# Fitting a minibinder to a flagellar rod protein

How does a small helical protein hold a long surface where greasy and charged side chains lie side by side? This site on a flagellar basal body rod protein from Desulfonauticus is mostly helical, with leucines and a phenylalanine set among glutamates and polar groups. A partner must cover the former without stranding the latter away from water.

Target sequence: MTIYPSLSALESFSLIQEVSANNLANINTNEFKSSRADLETGPQDQGVVVSQIIEDNSPGALIPEISLKEENSQVEQELTYVESSNTDLIQELTTELITETNFSANAKVLQTYDSMVGTLLDLFA

Starting binder, 79 residues: SEIDEIAERLIENISKLIAVLKRLEEIPGELAELIREIFEVYKRQLSKISDFVDDPEIQEKIAKATEELDEVIKELEAQ

Structure prediction before any mutation:
Amino acid sequence: MTIYPSLSALESFSLIQEVSANNLANINTNEFKSSRADLETGPQDQGVVVSQIIEDNSPGALIPEISLKEENSQVEQELTYVESSNTDLIQELTTELITETNFSANAKVLQTYDSMVGTLLDLFA
Amino acid sequence: SEIDEIAERLIENISKLIAVLKRLEEIPGELAELIREIFEVYKRQLSKISDFVDDPEIQEKIAKATEELDEVIKELEAQ
């Protein structure tokens, strides 16, 4: 029994959350493009690793803005549009929840391993 | 250790999110609930990984991060 695939998985899930945290940190950053991490299985189909981080280039919502400009010594309103962040909060929450489930499953493997090692040490002590 | 590095990464992710949210002075109530759930995820993860961390310095960072999460979650619930 080995714990290296579970450690690899925990690291990979924490990296997914790092990408998610960066997306969330930029939810109010105009023109921001969110990213996602793609996973693949680790060596010999054990554990998971991040294979690449891909930017989502879909457009963010256009937000109308009213600005003031001076023309001929008069203040006038002008309607303009800015592109908001394309970060989707519901998608990020879904990612965080799925990642937590996978994280917890791998943490249970470590907990079981710690219990088995402790029991063996007690028996030989 | 690898567990220590994973724990520090989680703490850094939490700190980044809290810092940004403190700069956002208004969050709509519906979005506040979603953000609160994300912080609950991090809180549960810190609790689970703390069982495996032996380094006292990292345990102290986990405790501080957990306190910050409790404060932010409470603030989000009050909205």
């Amino acid at each position: 029994m080995t714990i290296y695939p579970s450690l690899s998985a925990l690291e990979s899930f924490s990296l997914i959350q790092e990408v998610s945290a960066n997306n969330l940190a930029n939810i109010n950053t105009n023109e921001f493009k969110s990213s996602r991490a793609d996973l693949e299985t680790g060596p010999q189909d054990q554990g998971v690793v991040v294979s690449q981080i891909i930017e989502d280039n879909s457009p963010g919502a256009l937000i109308p803005e009213i600005s003031l400009k001076e023309e001929n010594s008069q203040v006038e309103q002008e309607l303009t549009y800015v592109e908001s962040s394309n970060t989707d909060l519901i998608q990020e929450l879904t990612t965080e929840l799925i990642t937590e489930t996978n994280f917890s499953a791998n943490a249970k493997v470590l907990q079981t391993y710690d219990s088995m090692v402790g029991t063996l040490l007690d028996l030989f002590a | 250790s690898e567990i220590d590095e994973i724990a520090e990464r989680l703490i850094e992710n939490i700190s980044k999110l809290i810092a940004v949210l403190k700069r956002l002075e208004e969050i709509p109530g519906e979005l506040a609930e979603l953000i609160r759930e994300i912080f609950e995820v991090y809180k549960r993860q810190l609790s689970k990984i703390s069982d495996f961390v032996d380094d006292p310095e990292i345990q102290e960072k986990i405790a501080k991060a957990t306190e910050e999460l409790d404060e932010v979650i409470k603030e989000l619930e009050a909205q």

All structures and binding outcomes here are model predictions, not measurements. Each variant is compared with the parent sequence, the best design up to that point. Substitutions are always in the binder, and target residues are marked as such.

## 1. E2I, L10Y

The E2I/L10Y mutant should bind far less avidly than the parent sequence. In helix 1, E2 only grazes target L7, and L10 lies loosely against target S14, Q17 and F103. Tyrosine may be too bulky there, but with no reliable pose for the variant, this is an inference.

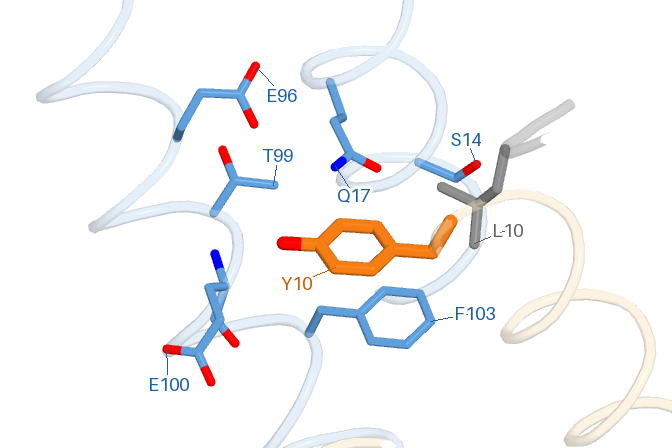
L10Y near target S14, Q17 and F103, with the old side chain gray, the new one orange and target residues blue. Each close-up shows one of several predicted models, with close polar atoms joined by dashes; the text goes by what most predictions agree on, which may be fewer bonds.

## 2. K16Q, Y42R, F52S

By the model's reckoning, this variant is a much weaker binder. K16 hardly meets the target, but helix 2 gives up two aromatic rings. Y42 lies on target Q17 and hydrogen-bonds to target E96, while F52 covers target L110 and Q111. Losing either ring could explain why no convincing complex forms.

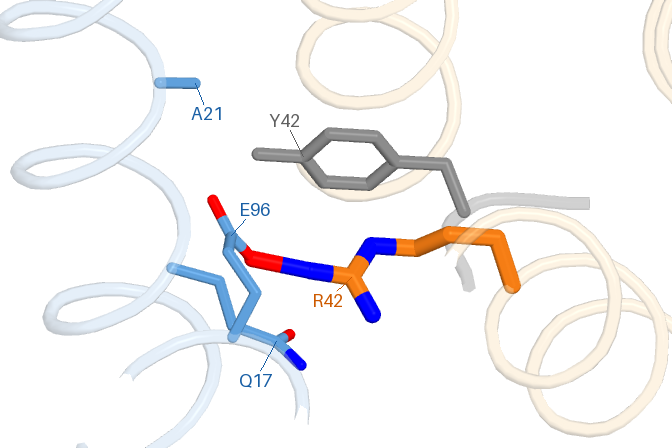
Y42R beside target Q17, A21 and E96.

## 3. L10Y, L24Q

With L10Y and L24Q, predicted affinity falls steeply. The parent's loop residue L24 rests on target N28, and glutamine makes it polar. L10Y again accompanies an unresolved pose, which casts suspicion on the tyrosine without isolating it.

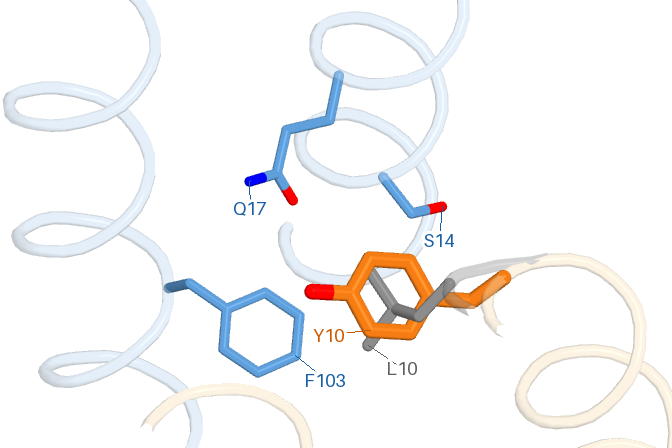
L10Y overlaid on the parent's pose, near target S14, Q17 and F103.

## 4. N13Y, K16R

The N13Y/K16R variant, set against the parent sequence, is predicted to bind far more weakly. N13 sits against target E18 and A21, where a large ring may not fit. K16R keeps its charge at a marginal contact and seems the milder change, though no dependable pose confirms this.

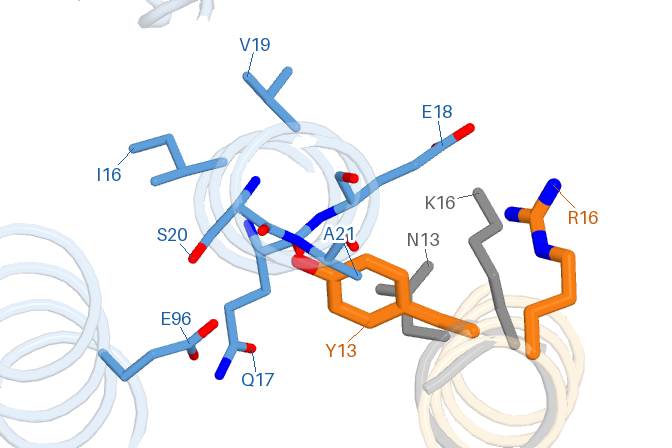
N13Y and K16R overlaid on the parent's pose, near target Q17, E18 and A21.

## 5. N13L, L24W, Q45D

With these substitutions, computed binding comes out much weaker, and the pose is uncertain. Leucine puts a nonpolar group beside target E18, and tryptophan enlarges the loop contact with target N28. Q45 hydrogen-bonds to target Q17 and leans on target F103, whereas aspartate cannot donate that kind of bond and adds charge near an acidic surface.

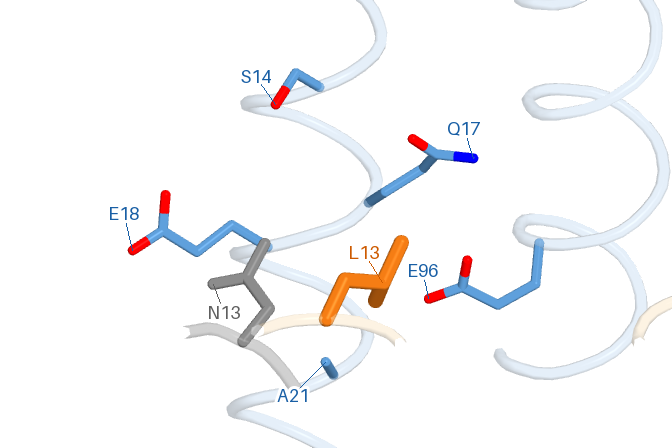
N13L among target S14, Q17, E18 and A21.

## 6. N13D, L31F, K48R

This mutant should bind far less tightly and has no trustworthy pose. Aspartate 13 may repel target E18, while L31F and K48R enlarge the side chains meeting target L89 and S104. Aromatic, aliphatic and acidic replacements of N13 have now all fared badly, though never alone.

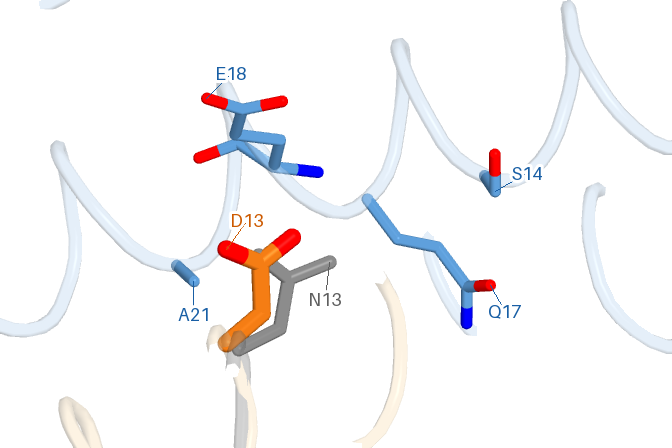
N13D overlaid on the parent's pose, near target S14, Q17, E18 and A21.

## 7. L31I, I38L, V41F

The model rates this variant a far weaker binder and cannot place it securely. In the parent, L31 meets target L89, I38 meets target L24, L93 and E96, and V41 meets target E96, L97 and E100. All three stay hydrophobic, so shape is the likely problem, perhaps the ring at 41.

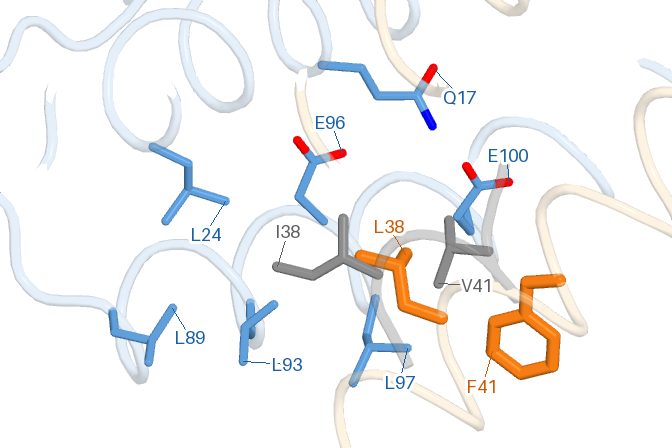
I38L and V41F facing target L93, E96, L97 and E100.

## 8. I6T, L17A, L34Y

These substitutions sharply lower predicted affinity, leaving the pose undefined. I6 covers target L10, E11 and F103, and L17 covers target A21 and L24. Threonine and alanine offer less nonpolar surface, while tyrosine 34 may crowd target L89.

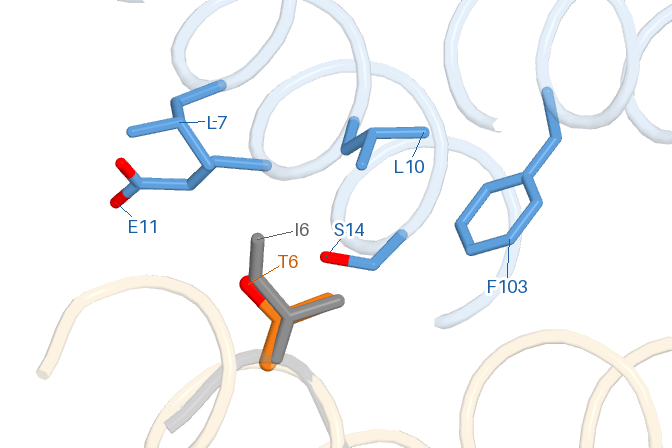
I6T overlaid on the parent's pose, near target L10, E11 and F103.

## 9. L31E, Y42K

Against the parent sequence, L31E/Y42K is a much weaker binder in the model, with no settled pose. Glutamate brings charge to the leucine contact with target L89. Lysine could in principle pair with target E96 but, like arginine earlier, lacks tyrosine's flat ring for covering target Q17.

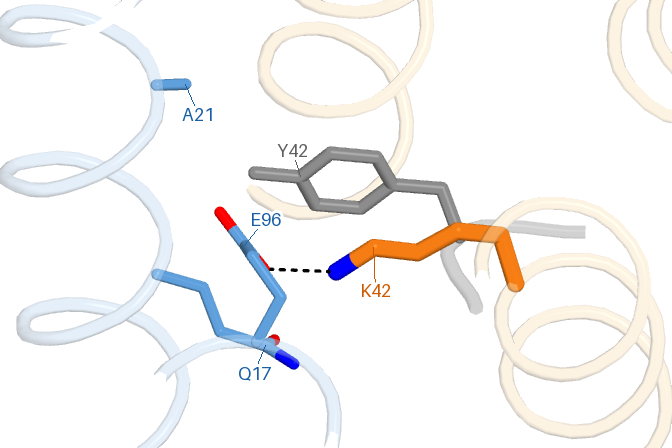
Y42K beside target Q17, A21 and E96.

## 10. E30L, I35F

With E30L and I35F, predicted binding comes out far stronger. In helix 2, I35 touches target L89, whereas F35 rests on target L93. Position 30 has no steady contact before or after. Elsewhere, binder V20 gains target L24 and binder I38 trades it for target L97, while binder L34 and E37 lose target L89 and L93, respectively.

A larger ring and one less acid may suit this leucine-rich patch, but their contributions cannot be separated. Both carry forward into the new parent sequence.

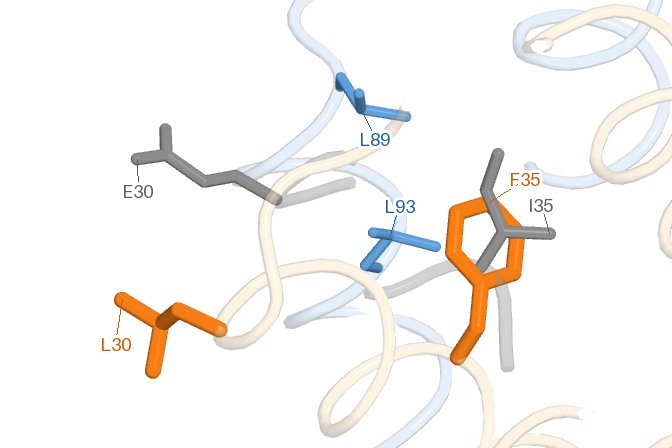
I35F and E30L near target L89 and L93.

## 11. K16Y, F35L, Q45N

This mutant should bind much less avidly than the new parent. Y16 keeps lysine's contact with target A21 but loses its hydrogen bond to target N22. L35 still meets target L93, with a smaller surface. N45 stays on target F103 but bonds to target E100 instead of target Q17. Binder L17 also loses target A21 and L24, suggesting that helix 1 sits less snugly.

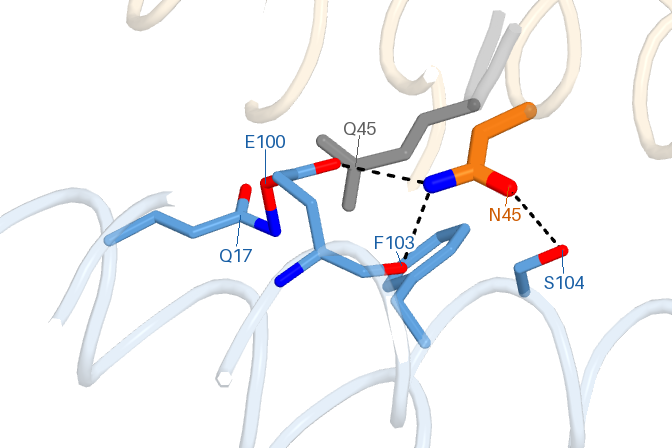
Q45N among target Q17, E100, F103 and S104.

## 12. E5K, L34V, Q45N

By the model's reckoning, this variant is a stronger binder. V34 touches target L89 and L93, where leucine touched target L93 and L97. Binder F35 shifts from target L93 to L24, and binder L30 and I3 reach target L89 and L110, respectively. K5, like E5, makes no steady contact, though its charge may suit the acidic target.

N45 here keeps glutamine's bond to target Q17 and contact with target F103, so Q45N alone is unlikely to explain the previous loss. All three substitutions join the parent sequence.

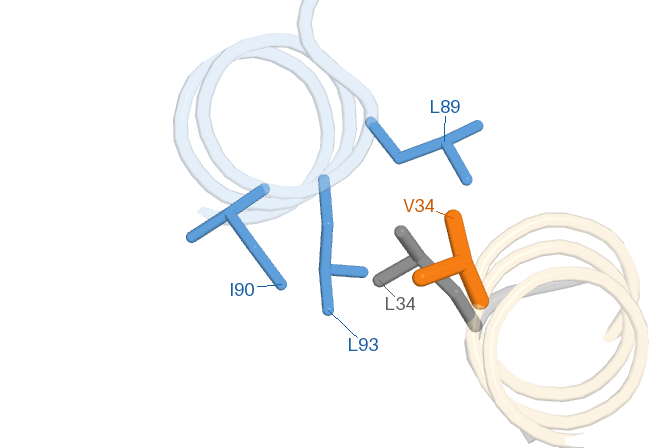
L34V near target L89, I90 and L93, with the old binder overlaid on the new pose.

## 13. I6V, R9Y, R44Y

With these changes, modelled affinity drops steeply and no reliable pose remains. R9 hydrogen-bonds to target S14 and forms a salt bridge with target E18, while R44 pairs with target E100. Tyrosines can make neither salt bridge, a plausible cause, and valine also trims the contact at position 6.

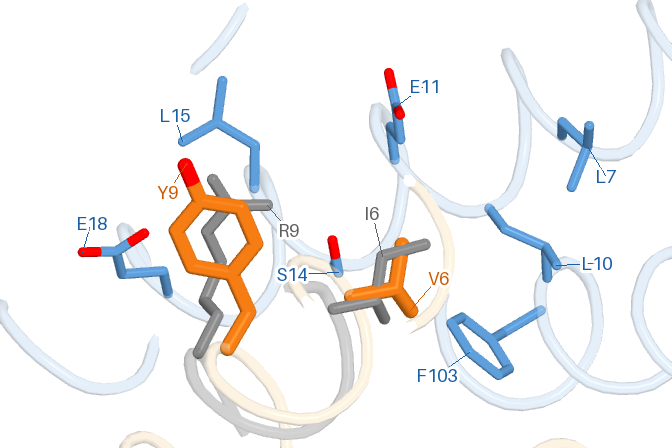
I6V and R9Y along target L10, E11, S14, E18 and F103.

## 14. V20F, V41I, N45Q

This variant, set against the parent sequence, is a roughly equivalent binder by prediction. F20 extends from target A25 to I27 and N28, and I41 adds target E96 and L97 to its E100 contact. Q45 keeps asparagine's partners. However, binder K16 and Y42 lose hydrogen bonds to target N22 and the target Q17 backbone, perhaps offsetting the extra packing. The parent is retained.

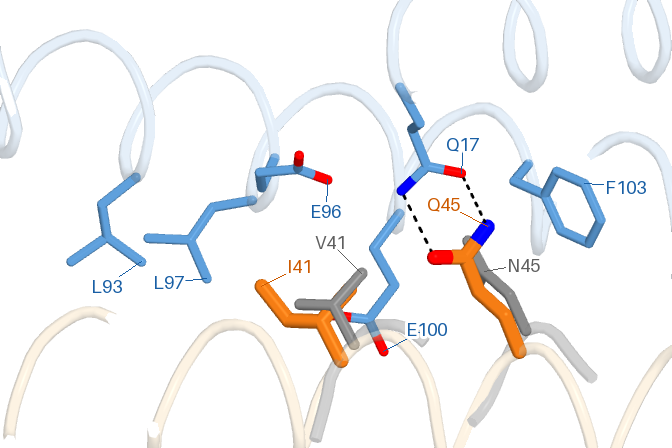
V41I and N45Q near target Q17, E96, L97, E100 and F103.

## 15. E2Y, R44N, I49W

Computed binding comes out far weaker with this trio, and the pose is unresolved. E2Y removes a like charge near target E11, which might be expected to help. But R44N gives up the salt bridge to target E100, and tryptophan may overfill the space where I49 meets target F103.

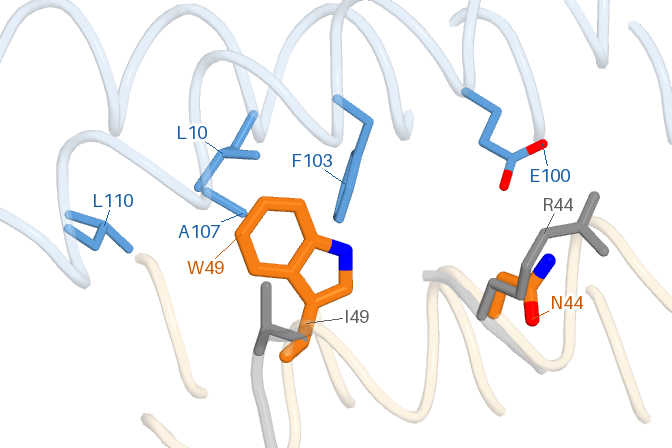
I49W and R44N overlaid on the parent's pose, near target E100, F103 and A107.

## 16. L17R, E37N, Y42H

This mutant should bind far less avidly, and the model finds no firm placement. Arginine puts charge against nonpolar target A21 and L24, and N37 shortens the side chain touching target L93. Histidine may not reach the target Q17 backbone as Y42 does.

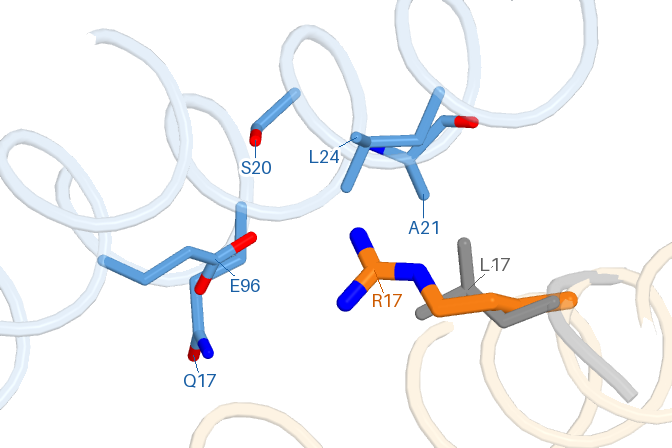
L17R overlaid on the parent's pose, near target Q17, A21 and L24.

## What this target wants

The best design is variant 12, carrying E5K, E30L, L34V, I35F and Q45N. It has a confidently modelled interface and is predicted to bind far better than the starting binder.

Final sequence: SEIDKIAERLIENISKLIAVLKRLEEIPGLLAEVFREIFEVYKRNLSKISDFVDDPEIQEKIAKATEELDEVIKELEAQ

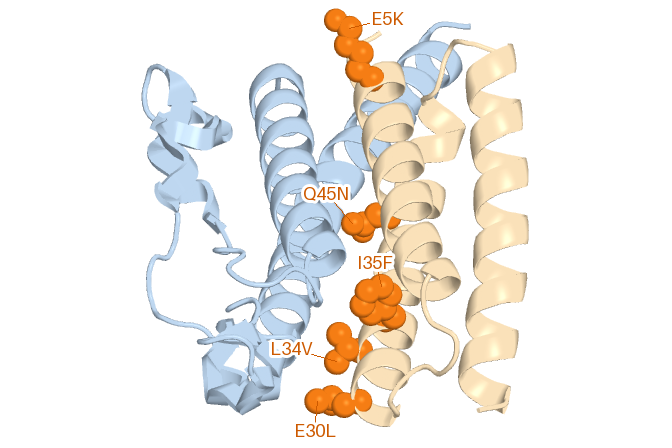
The final complex, with the target pale blue, the binder pale orange and side chains changed from the start as orange spheres.

The predictions favor two hydrophobic patches. Binder L17, L30, L31, V34, F35 and I38 cover target L24, L89 and L93, while binder I3, I6, I49 and F52 cover target L7, L10, F103 and L110.

They also favor keeping the polar pairings: binder R9 with target E18, binder R44 and K48 with target E100, and binder K16 with target N22. Target Q17 is served by a tyrosine at 42 and an amide, asparagine or glutamine, at 45.

Positions 20 and 41 appear to tolerate phenylalanine and isoleucine, respectively, without clear gain. The predictions argue against charge at 17 or 31, large rings at 10, 41 or 49, and replacing N13, Y42 or the salt-bridging arginines. Because every variant combines substitutions, each of these preferences remains an inference.